The target was a MoaD/ThiS family protein from Chloroflexota, one of a group of small sulfur carriers with a ubiquitin-like fold. The site centred on a short, arginine-bearing helix and the polar loop after it, with a hydrophobic patch alongside.

Target sequence: MATVRIPSPLRRYTNGQSKVESSGASVNEIIESLEAQYPGVKARLCDDSGQIKRYVNVFVNDEEIRTLQGGDTPVGDKDEVSIIPAMAGGQS

The binder was an antibody Fv that started as: VH: EVQLVQSGAEVKKPGASVKVSCKASGYTSTKYAMHWVRQAPGQGLEWIGYINTGEGEATYARKFQGRVTMTADTSTSTVYMELSSLRSEDTAVYYCARTRNGPGLGFAYWGQGTLVTVSS VL: DVQVTQSPSSLSASVGDRVTITCRSSQSSLWGDDDRDSSWYLHKPGKAPQLLIYENSNRASGVPDRFSGSGSGTDFTLTISSLQPEDFATYYCQQIYDDTYTFGQGTKVEIK

All structures here were computed, and each effect on binding was predicted from a model's assessment of the interface, with nothing measured. Numbering runs sequentially along each chain. Binder residues always carry VH or VL, and residues without a prefix belong to the target.

The first mutant changed VH Tyr32, which rested against Asn15, to Phe, and VL Ser29, which had no regular partner, to Leu. The predicted effect was negative, so the starting design remained the current lead. The mutant could not be placed reliably on the target, leaving it unclear whether the missing hydroxyl or the added bulk mattered.

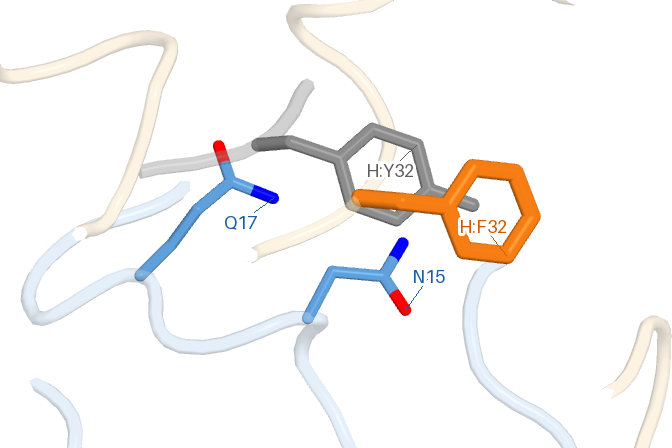
VH Tyr32 to Phe near Asn15 and Gln17, with the old side chain in gray, the new one in orange and target residues in blue. Dashes in these pictures mark polar contacts in a single prediction; the text goes by what most predictions agree on, which may be fewer bonds.

Next came VH Asn52 to Arg and VH Leu105 to Trp. The asparagine had hydrogen-bonded to Gln17 and Ser18, while the leucine lay against Arg12. The pair was predicted to be harmful. No dependable binding arrangement emerged, perhaps because larger side chains crowded positions already touching the target.

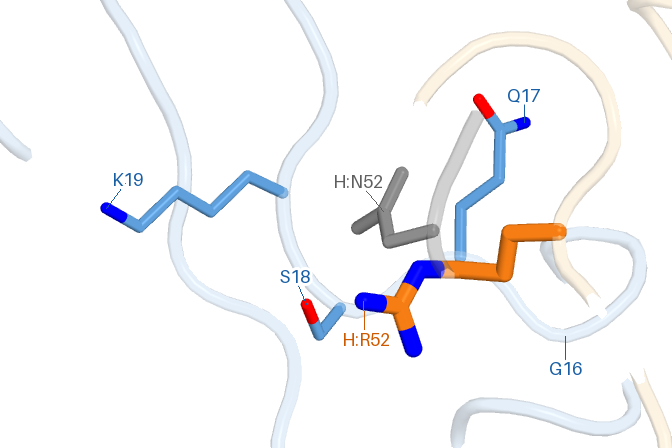
VH Asn52 to Arg beside Gly16, Gln17, Ser18 and Lys19.

In CDR-L1, VL Gly32 to Ser was paired with VL Asp34 to Arg. The glycine had no lasting contact, and the aspartate grazed Arg12. The predicted effect was negative. The complex was left uncertain, though swapping an acid for a base near Arg12 could have introduced repulsion.

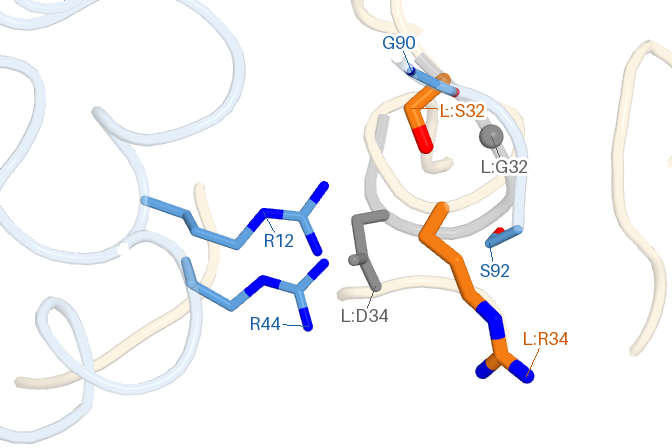
VL Asp34 to Arg and VL Gly32 to Ser, overlaid on the earlier pose, with Arg12 and Arg44.

A broader mutant combined VH Lys31 to Ala, VH Glu55 to Trp, VH Leu105 to His and VL Glu55 to Gln. In that order, the old residues had supplied a backbone hydrogen bond to Asn15, packing against Lys19, packing against Arg12 and a salt bridge with Arg12. Together the edits were predicted to be harmful, and the model found no convincing fit. Removing acids beside basic target residues was one plausible cost.

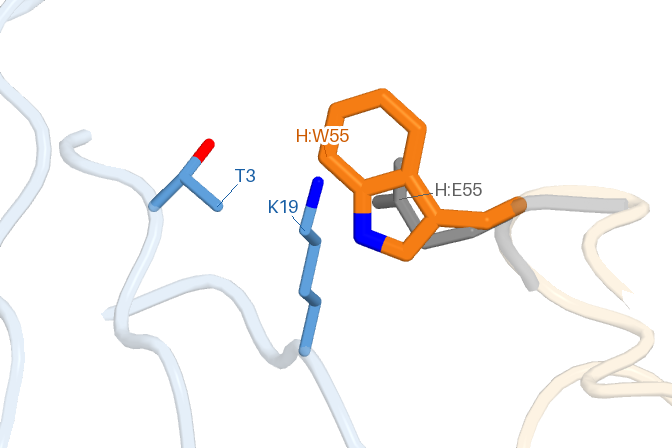
VH Glu55 to Trp, overlaid on the earlier pose, with Thr3 and Lys19.

Another set made VH Tyr32 to Gln, VH Gly102 to Leu, VL Trp31 to Ala and VL Asp99 to Thr. The tyrosine had touched Asn15, and the glycine had skimmed Arg12 and Asn15. The tryptophan had covered Pro9, Leu10 and Pro85, while the aspartate met Ser8 and formed a salt bridge with Arg11. The predicted effect was negative. With no trustworthy structure, the loss of hydrophobic cover and charge pairing was only a likely explanation.

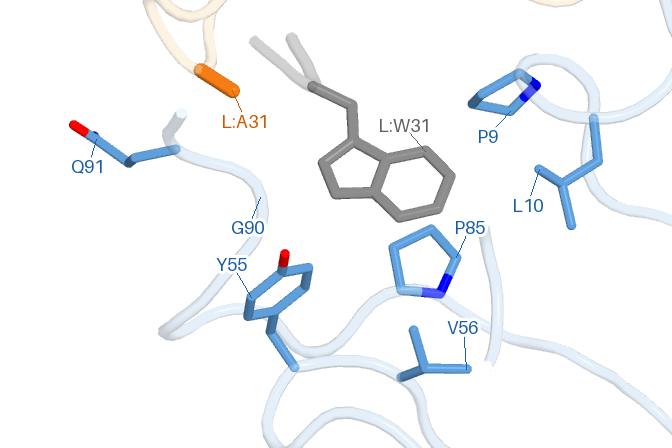
VL Trp31 to Ala, overlaid on the earlier pose, with Pro9, Leu10 and Pro85.

The next mutant carried VH Asn52 to Ser, VH Gly104 to Glu, VL Trp31 to Leu and VL Gly32 to Leu. The asparagine had bonded to Gln17 and Ser18, and the VH glycine to the backbone of Arg12. The tryptophan had lain over Pro9, Leu10 and Pro85, with its neighbouring glycine unengaged. The predicted effect was strongly positive, and this mutant became the current lead, carrying all four edits forward.

The binder shifted on the target. VH Ser52 hydrogen-bonded to the backbone of Asn15 and nestled against Gly16. Backbone bonds from VH Thr30, VH Tyr32 and VH Ala33 converged on Asn15, replacing their earlier contacts with that loop. VL Leu32 packed against Leu10 and Tyr55, whereas VL Leu31 only brushed Tyr55, Ala86 and Met87, and VH Glu104 hardly reached Arg12. The small serine may have let the polar loop settle closer while the new leucine took over hydrophobic packing, but no edit could be credited alone.

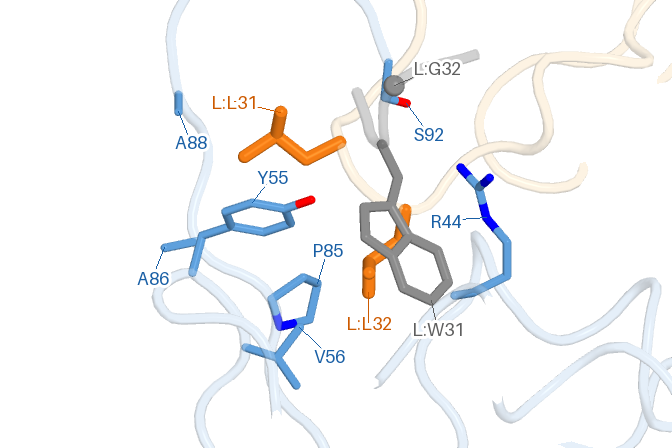
VL Trp31 to Leu and VL Gly32 to Leu, with the old binder overlaid on the new pose, near Arg44, Tyr55 and Pro85.

On this background came VH Tyr32 to Phe, VL Ser29 to Leu, VL Leu31 to Trp and VL Asp33 to Gly. The tyrosine's backbone had bonded to Asn15, the serine had been free, the leucine had brushed the patch around Tyr55, and the aspartate had grazed Arg44. The combination was predicted to be harmful. Tryptophan regained Pro9, Leu10 and Pro85, but the binder moved, and VH Thr30 and VH Ser52 lost their bonds to Asn15. The recovered packing apparently did not repay that rearrangement.

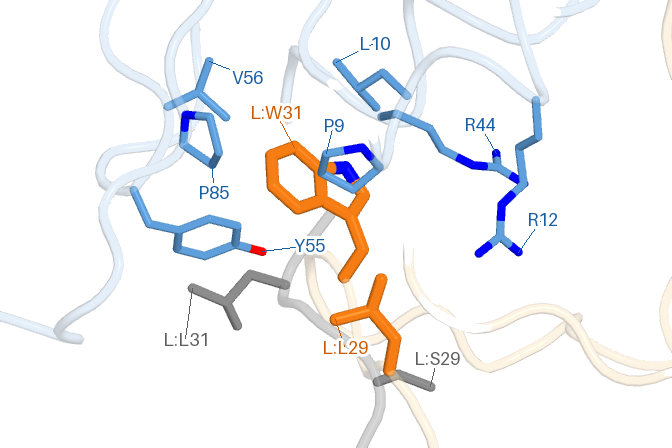
VL Leu31 to Trp and VL Ser29 to Leu with Pro9, Leu10, Arg12 and Pro85.

A mutant confined to the light chain combined VL Ser29 to Gly, VL Asp34 to Tyr, VL Asp98 to Arg and VL Asp99 to Ala. The serine had no steady partner, while the aspartates respectively hydrogen-bonded to Tyr13, hydrogen-bonded to Ser8 and leaned on Ser8. The predicted effect was strongly negative. In a shifted complex, the tyrosine packed against Pro9, Leu10, Arg44 and Pro85, the arginine met Ser8 without the hydrogen bond, and the alanine scarcely reached it. Stripping acids from loops facing an arginine-rich surface probably outweighed the added packing.

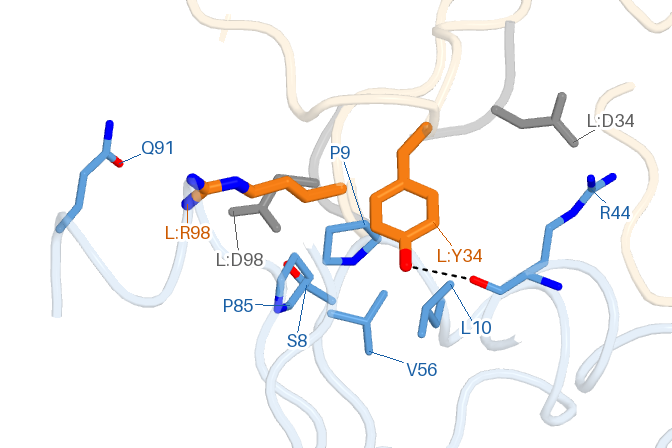
VL Asp34 to Tyr and VL Asp98 to Arg, with the old binder overlaid on the new pose, near Ser8, Pro9, Leu10 and Arg44.

VH Tyr32 to Trp and VH Glu104 to Arg were then tried with VL Ile96 to Val and VL Asp99 to Glu. The tyrosine had bonded to Asn15 through its backbone, the glutamate had skimmed Arg12, and the isoleucine and aspartate had rested on Arg12 and Ser8 respectively. This was predicted to be very harmful. No clear placement emerged to explain it, although a new arginine near Arg12 may have been repelled.

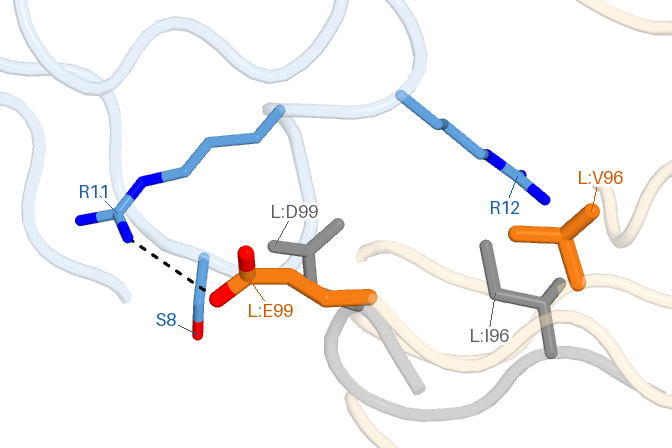
VL Asp99 to Glu and VL Ile96 to Val with Ser8, Arg11 and Arg12.

The following mutant made VH Glu55 to Thr, VL Leu31 to Asn, VL Asp33 to Ser and VL Ile96 to Gln. The glutamate had packed against Gln17 and the isoleucine against Arg12, while the leucine and aspartate made glancing contacts around Tyr55 and Arg44. Its predicted effect was negative. Threonine kept the Gln17 contact and glutamine hydrogen-bonded to Arg12, yet the CDR-H1 backbone bonds to Asn15 disappeared. A local polar gain seemed insufficient to cover that loss.

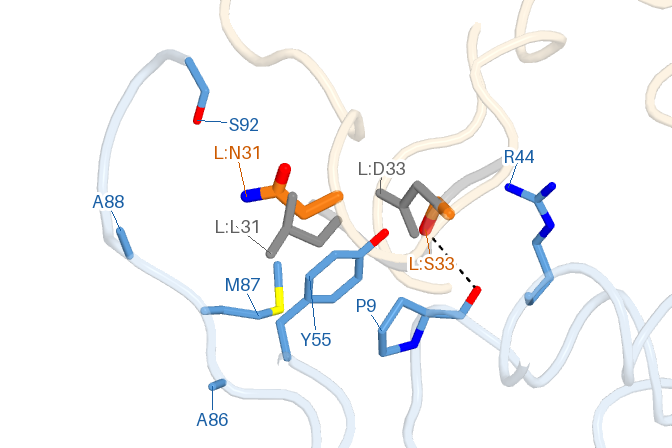
VL Leu31 to Asn and VL Asp33 to Ser with Pro9, Arg44, Tyr55 and Met87.

VL Leu31 to Trp and VL Leu32 to Gly restored the starting residues where the leucines had brushed Tyr55 and packed against Leu10 and Tyr55. They came with VH Arg100 to Pro and VL Ser29 to Leu, both at positions without stable contacts. The set was predicted to be harmful. Tryptophan spread over Pro7, Pro9, Leu10, Val56 and Pro85, but glycine only just reached Tyr55, the binder shifted, and CDR-H1 lost its backbone bonds to Asn15. The large ring may have favored an orientation that suited VH less well.

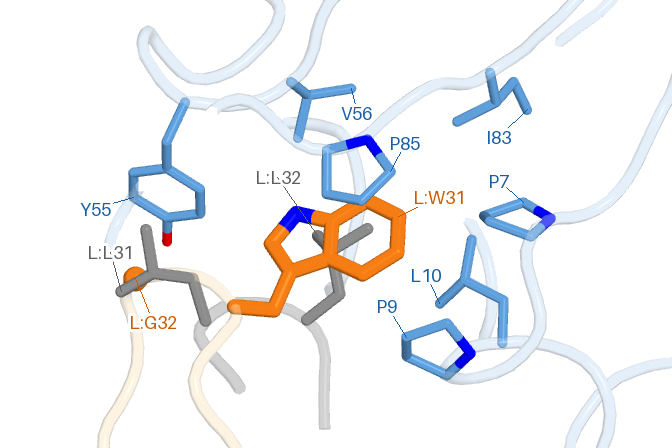
VL Leu31 to Trp and VL Leu32 to Gly with Pro9, Leu10, Tyr55 and Pro85.

Next were VL Ser28 to Gln, VL Asp33 to Met, VL Ile96 to Gln and VL Asp98 to Leu. The serine had been unengaged, and the others had respectively grazed Arg44, packed against Arg12 and hydrogen-bonded to Ser8. The predicted effect was sharply negative, with no reliable complex to inspect. Leucine's side chain could not have kept the Ser8 bond, and losing negative charge may have added to the cost.

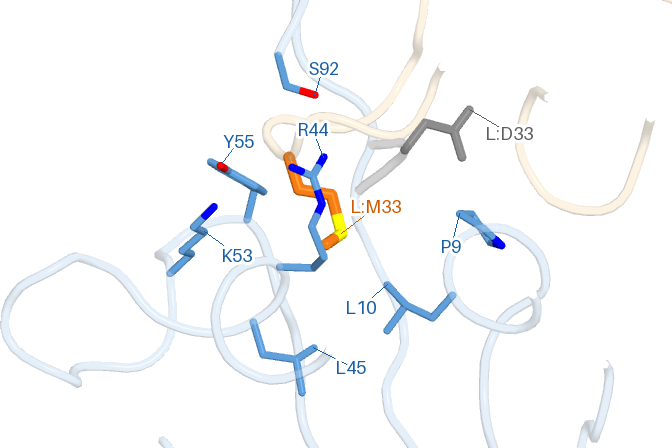
VL Asp33 to Met, overlaid on the earlier pose, with Arg44, Lys53 and Tyr55.

A smaller mutant paired VL Ser28 to Thr, at a position with no regular contact, with VL Asp98 to Arg, replacing the hydrogen-bond partner of Ser8. It was predicted to be very harmful, and its position on the target was unresolved. Since serine to threonine is a mild change, the charge reversal was the likelier cause.

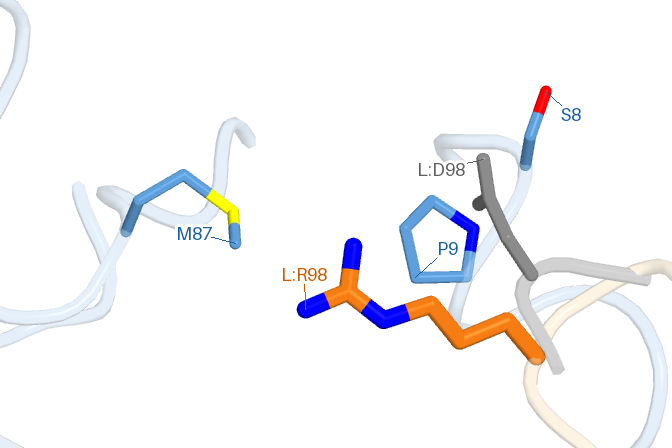
VL Asp98 to Arg beside Ser8, Pro9 and Met87.

The neighbouring positions were changed by VL Ser29 to Gly and VL Asp99 to Thr. Only the aspartate had touched the target consistently, at Ser8. Here the predicted effect was strongly negative. The model settled on no firm arrangement, so either the lost acid near the basic helix or a more flexible CDR-L1 could have been responsible.

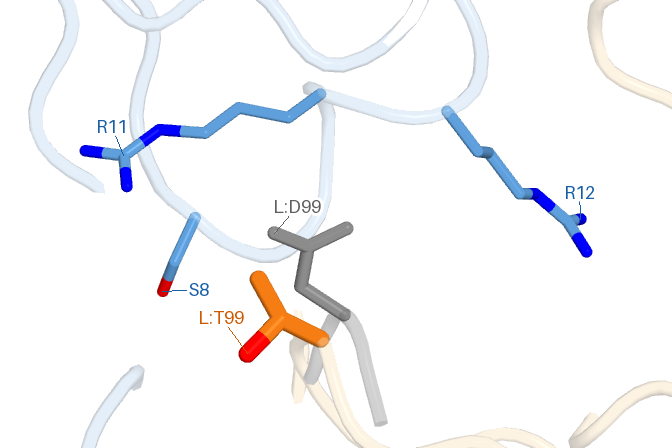
VL Asp99 to Thr beside Ser8, Arg11 and Arg12.

VH Gly54 to Lys was then combined with VL Leu31 to Phe, VL Arg36 to Ser and VL Ile96 to Val. The glycine had lightly touched Asn15, and the leucine the patch around Tyr55. The arginine had made a backbone hydrogen bond to Arg12 despite their like charges, and the isoleucine had also rested on Arg12. The mutant was predicted to be very harmful. Lysine reached Gln17, valine kept Arg12, and phenylalanine covered Pro9, Leu10, Tyr55 and Pro85. However, serine lost contact, the binder moved and the CDR-H1 bonds to Asn15 broke, which plausibly mattered more.

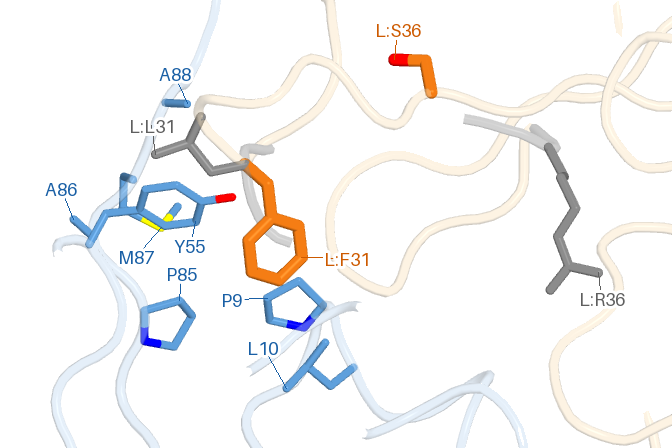
VL Leu31 to Phe and VL Arg36 to Ser with Pro9, Leu10, Tyr55 and Pro85.

VH Gly54 to Lys was also tried with VH Glu55 to Ser, replacing the glycine that skimmed Asn15 and the glutamate that lay against Gln17. The predicted effect was positive, and both edits entered the current lead. Both new residues packed against Gln17, and VH Pro103 gained packing against Arg12, although VH Tyr32 lost its bond to Asn15. Fuller contact with Gln17 may have helped. The lysine's presence here also suggested that the previous mutant had suffered from the edits accompanying it.

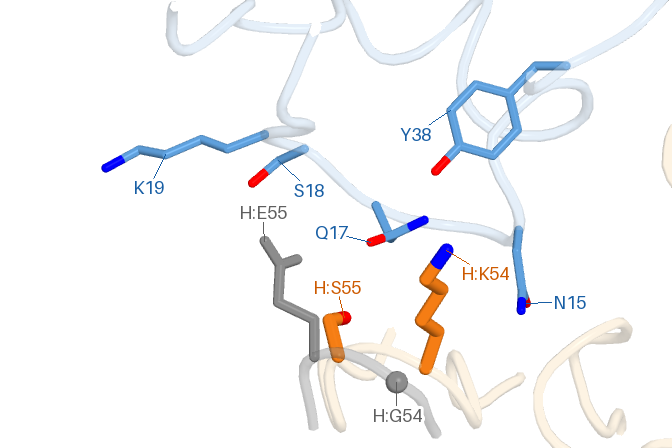
VH Glu55 to Ser and VH Gly54 to Lys with Asn15, Gln17, Ser18 and Lys19.

From there, a mutant made VH Lys31 to Thr, VH Ala33 to His, VH Ser52 to Tyr and VH Pro103 to Phe. The lysine had grazed Asn15, and the alanine and serine had hydrogen-bonded to it. The proline had packed against Arg12 and Tyr13, with a backbone bond to Arg12. These edits were predicted to be very harmful. No credible complex emerged, possibly because bulky rings could not fit where compact residues had met the target.

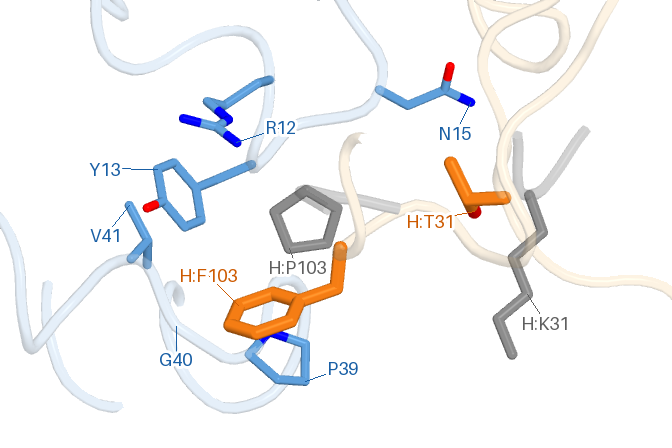
VH Pro103 to Phe and VH Lys31 to Thr, overlaid on the earlier pose, with Arg12, Tyr13 and Asn15.

The best design overall therefore carried VH Asn52 to Ser, VH Gly54 to Lys, VH Glu55 to Ser, VH Gly104 to Glu, VL Trp31 to Leu and VL Gly32 to Leu. Its predicted binding was far better than that of the start, with moderate confidence in the modelled interface.

Its sequence was: VH: EVQLVQSGAEVKKPGASVKVSCKASGYTSTKYAMHWVRQAPGQGLEWIGYISTKSGEATYARKFQGRVTMTADTSTSTVYMELSSLRSEDTAVYYCARTRNGPELGFAYWGQGTLVTVSS VL: DVQVTQSPSSLSASVGDRVTITCRSSQSSLLLDDDRDSSWYLHKPGKAPQLLIYENSNRASGVPDRFSGSGSGTDFTLTISSLQPEDFATYYCQQIYDDTYTFGQGTKVEIK

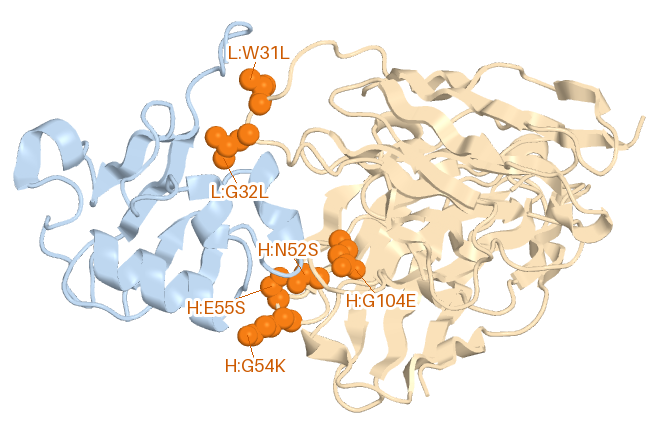
The whole final complex, with the target in pale blue, the binder in pale orange and side chains that differ from the start as orange spheres.

At the target's polar loop, the predictions favored a close fit built from backbone bonds and compact side chains. VH Thr30, VH Ala33 and VH Ser52 held Asn15, VH Tyr50 lay against Gly16, VH Lys54 and VH Ser55 met Gln17, and VH Glu57 bonded to Ser18. Along the helix they favored acids backed by nonpolar packing, with VL Asp98 and VL Asp99 at Ser8, VL Asp34 at Tyr13, and a salt bridge from VL Asp37 to Arg12, which VH Pro103 and VL Ile96 also touched. The hydrophobic patch was best served by aliphatic side chains, with VL Leu32 on Leu10, Tyr55 and Pro85, and VL Leu31 on Met87.

The predictions argued against bulky residues at VH position 52, replacing the CDR-L3 aspartates, and returning an aromatic ring to VL position 31, where extra packing repeatedly came with lost bonds to Asn15. Because every mutant combined edits, these preferences were inferred from patterns. Overall, the favored designs covered the hydrophobic patch while keeping VH seated on the polar loop and acidic VL loops facing the basic helix.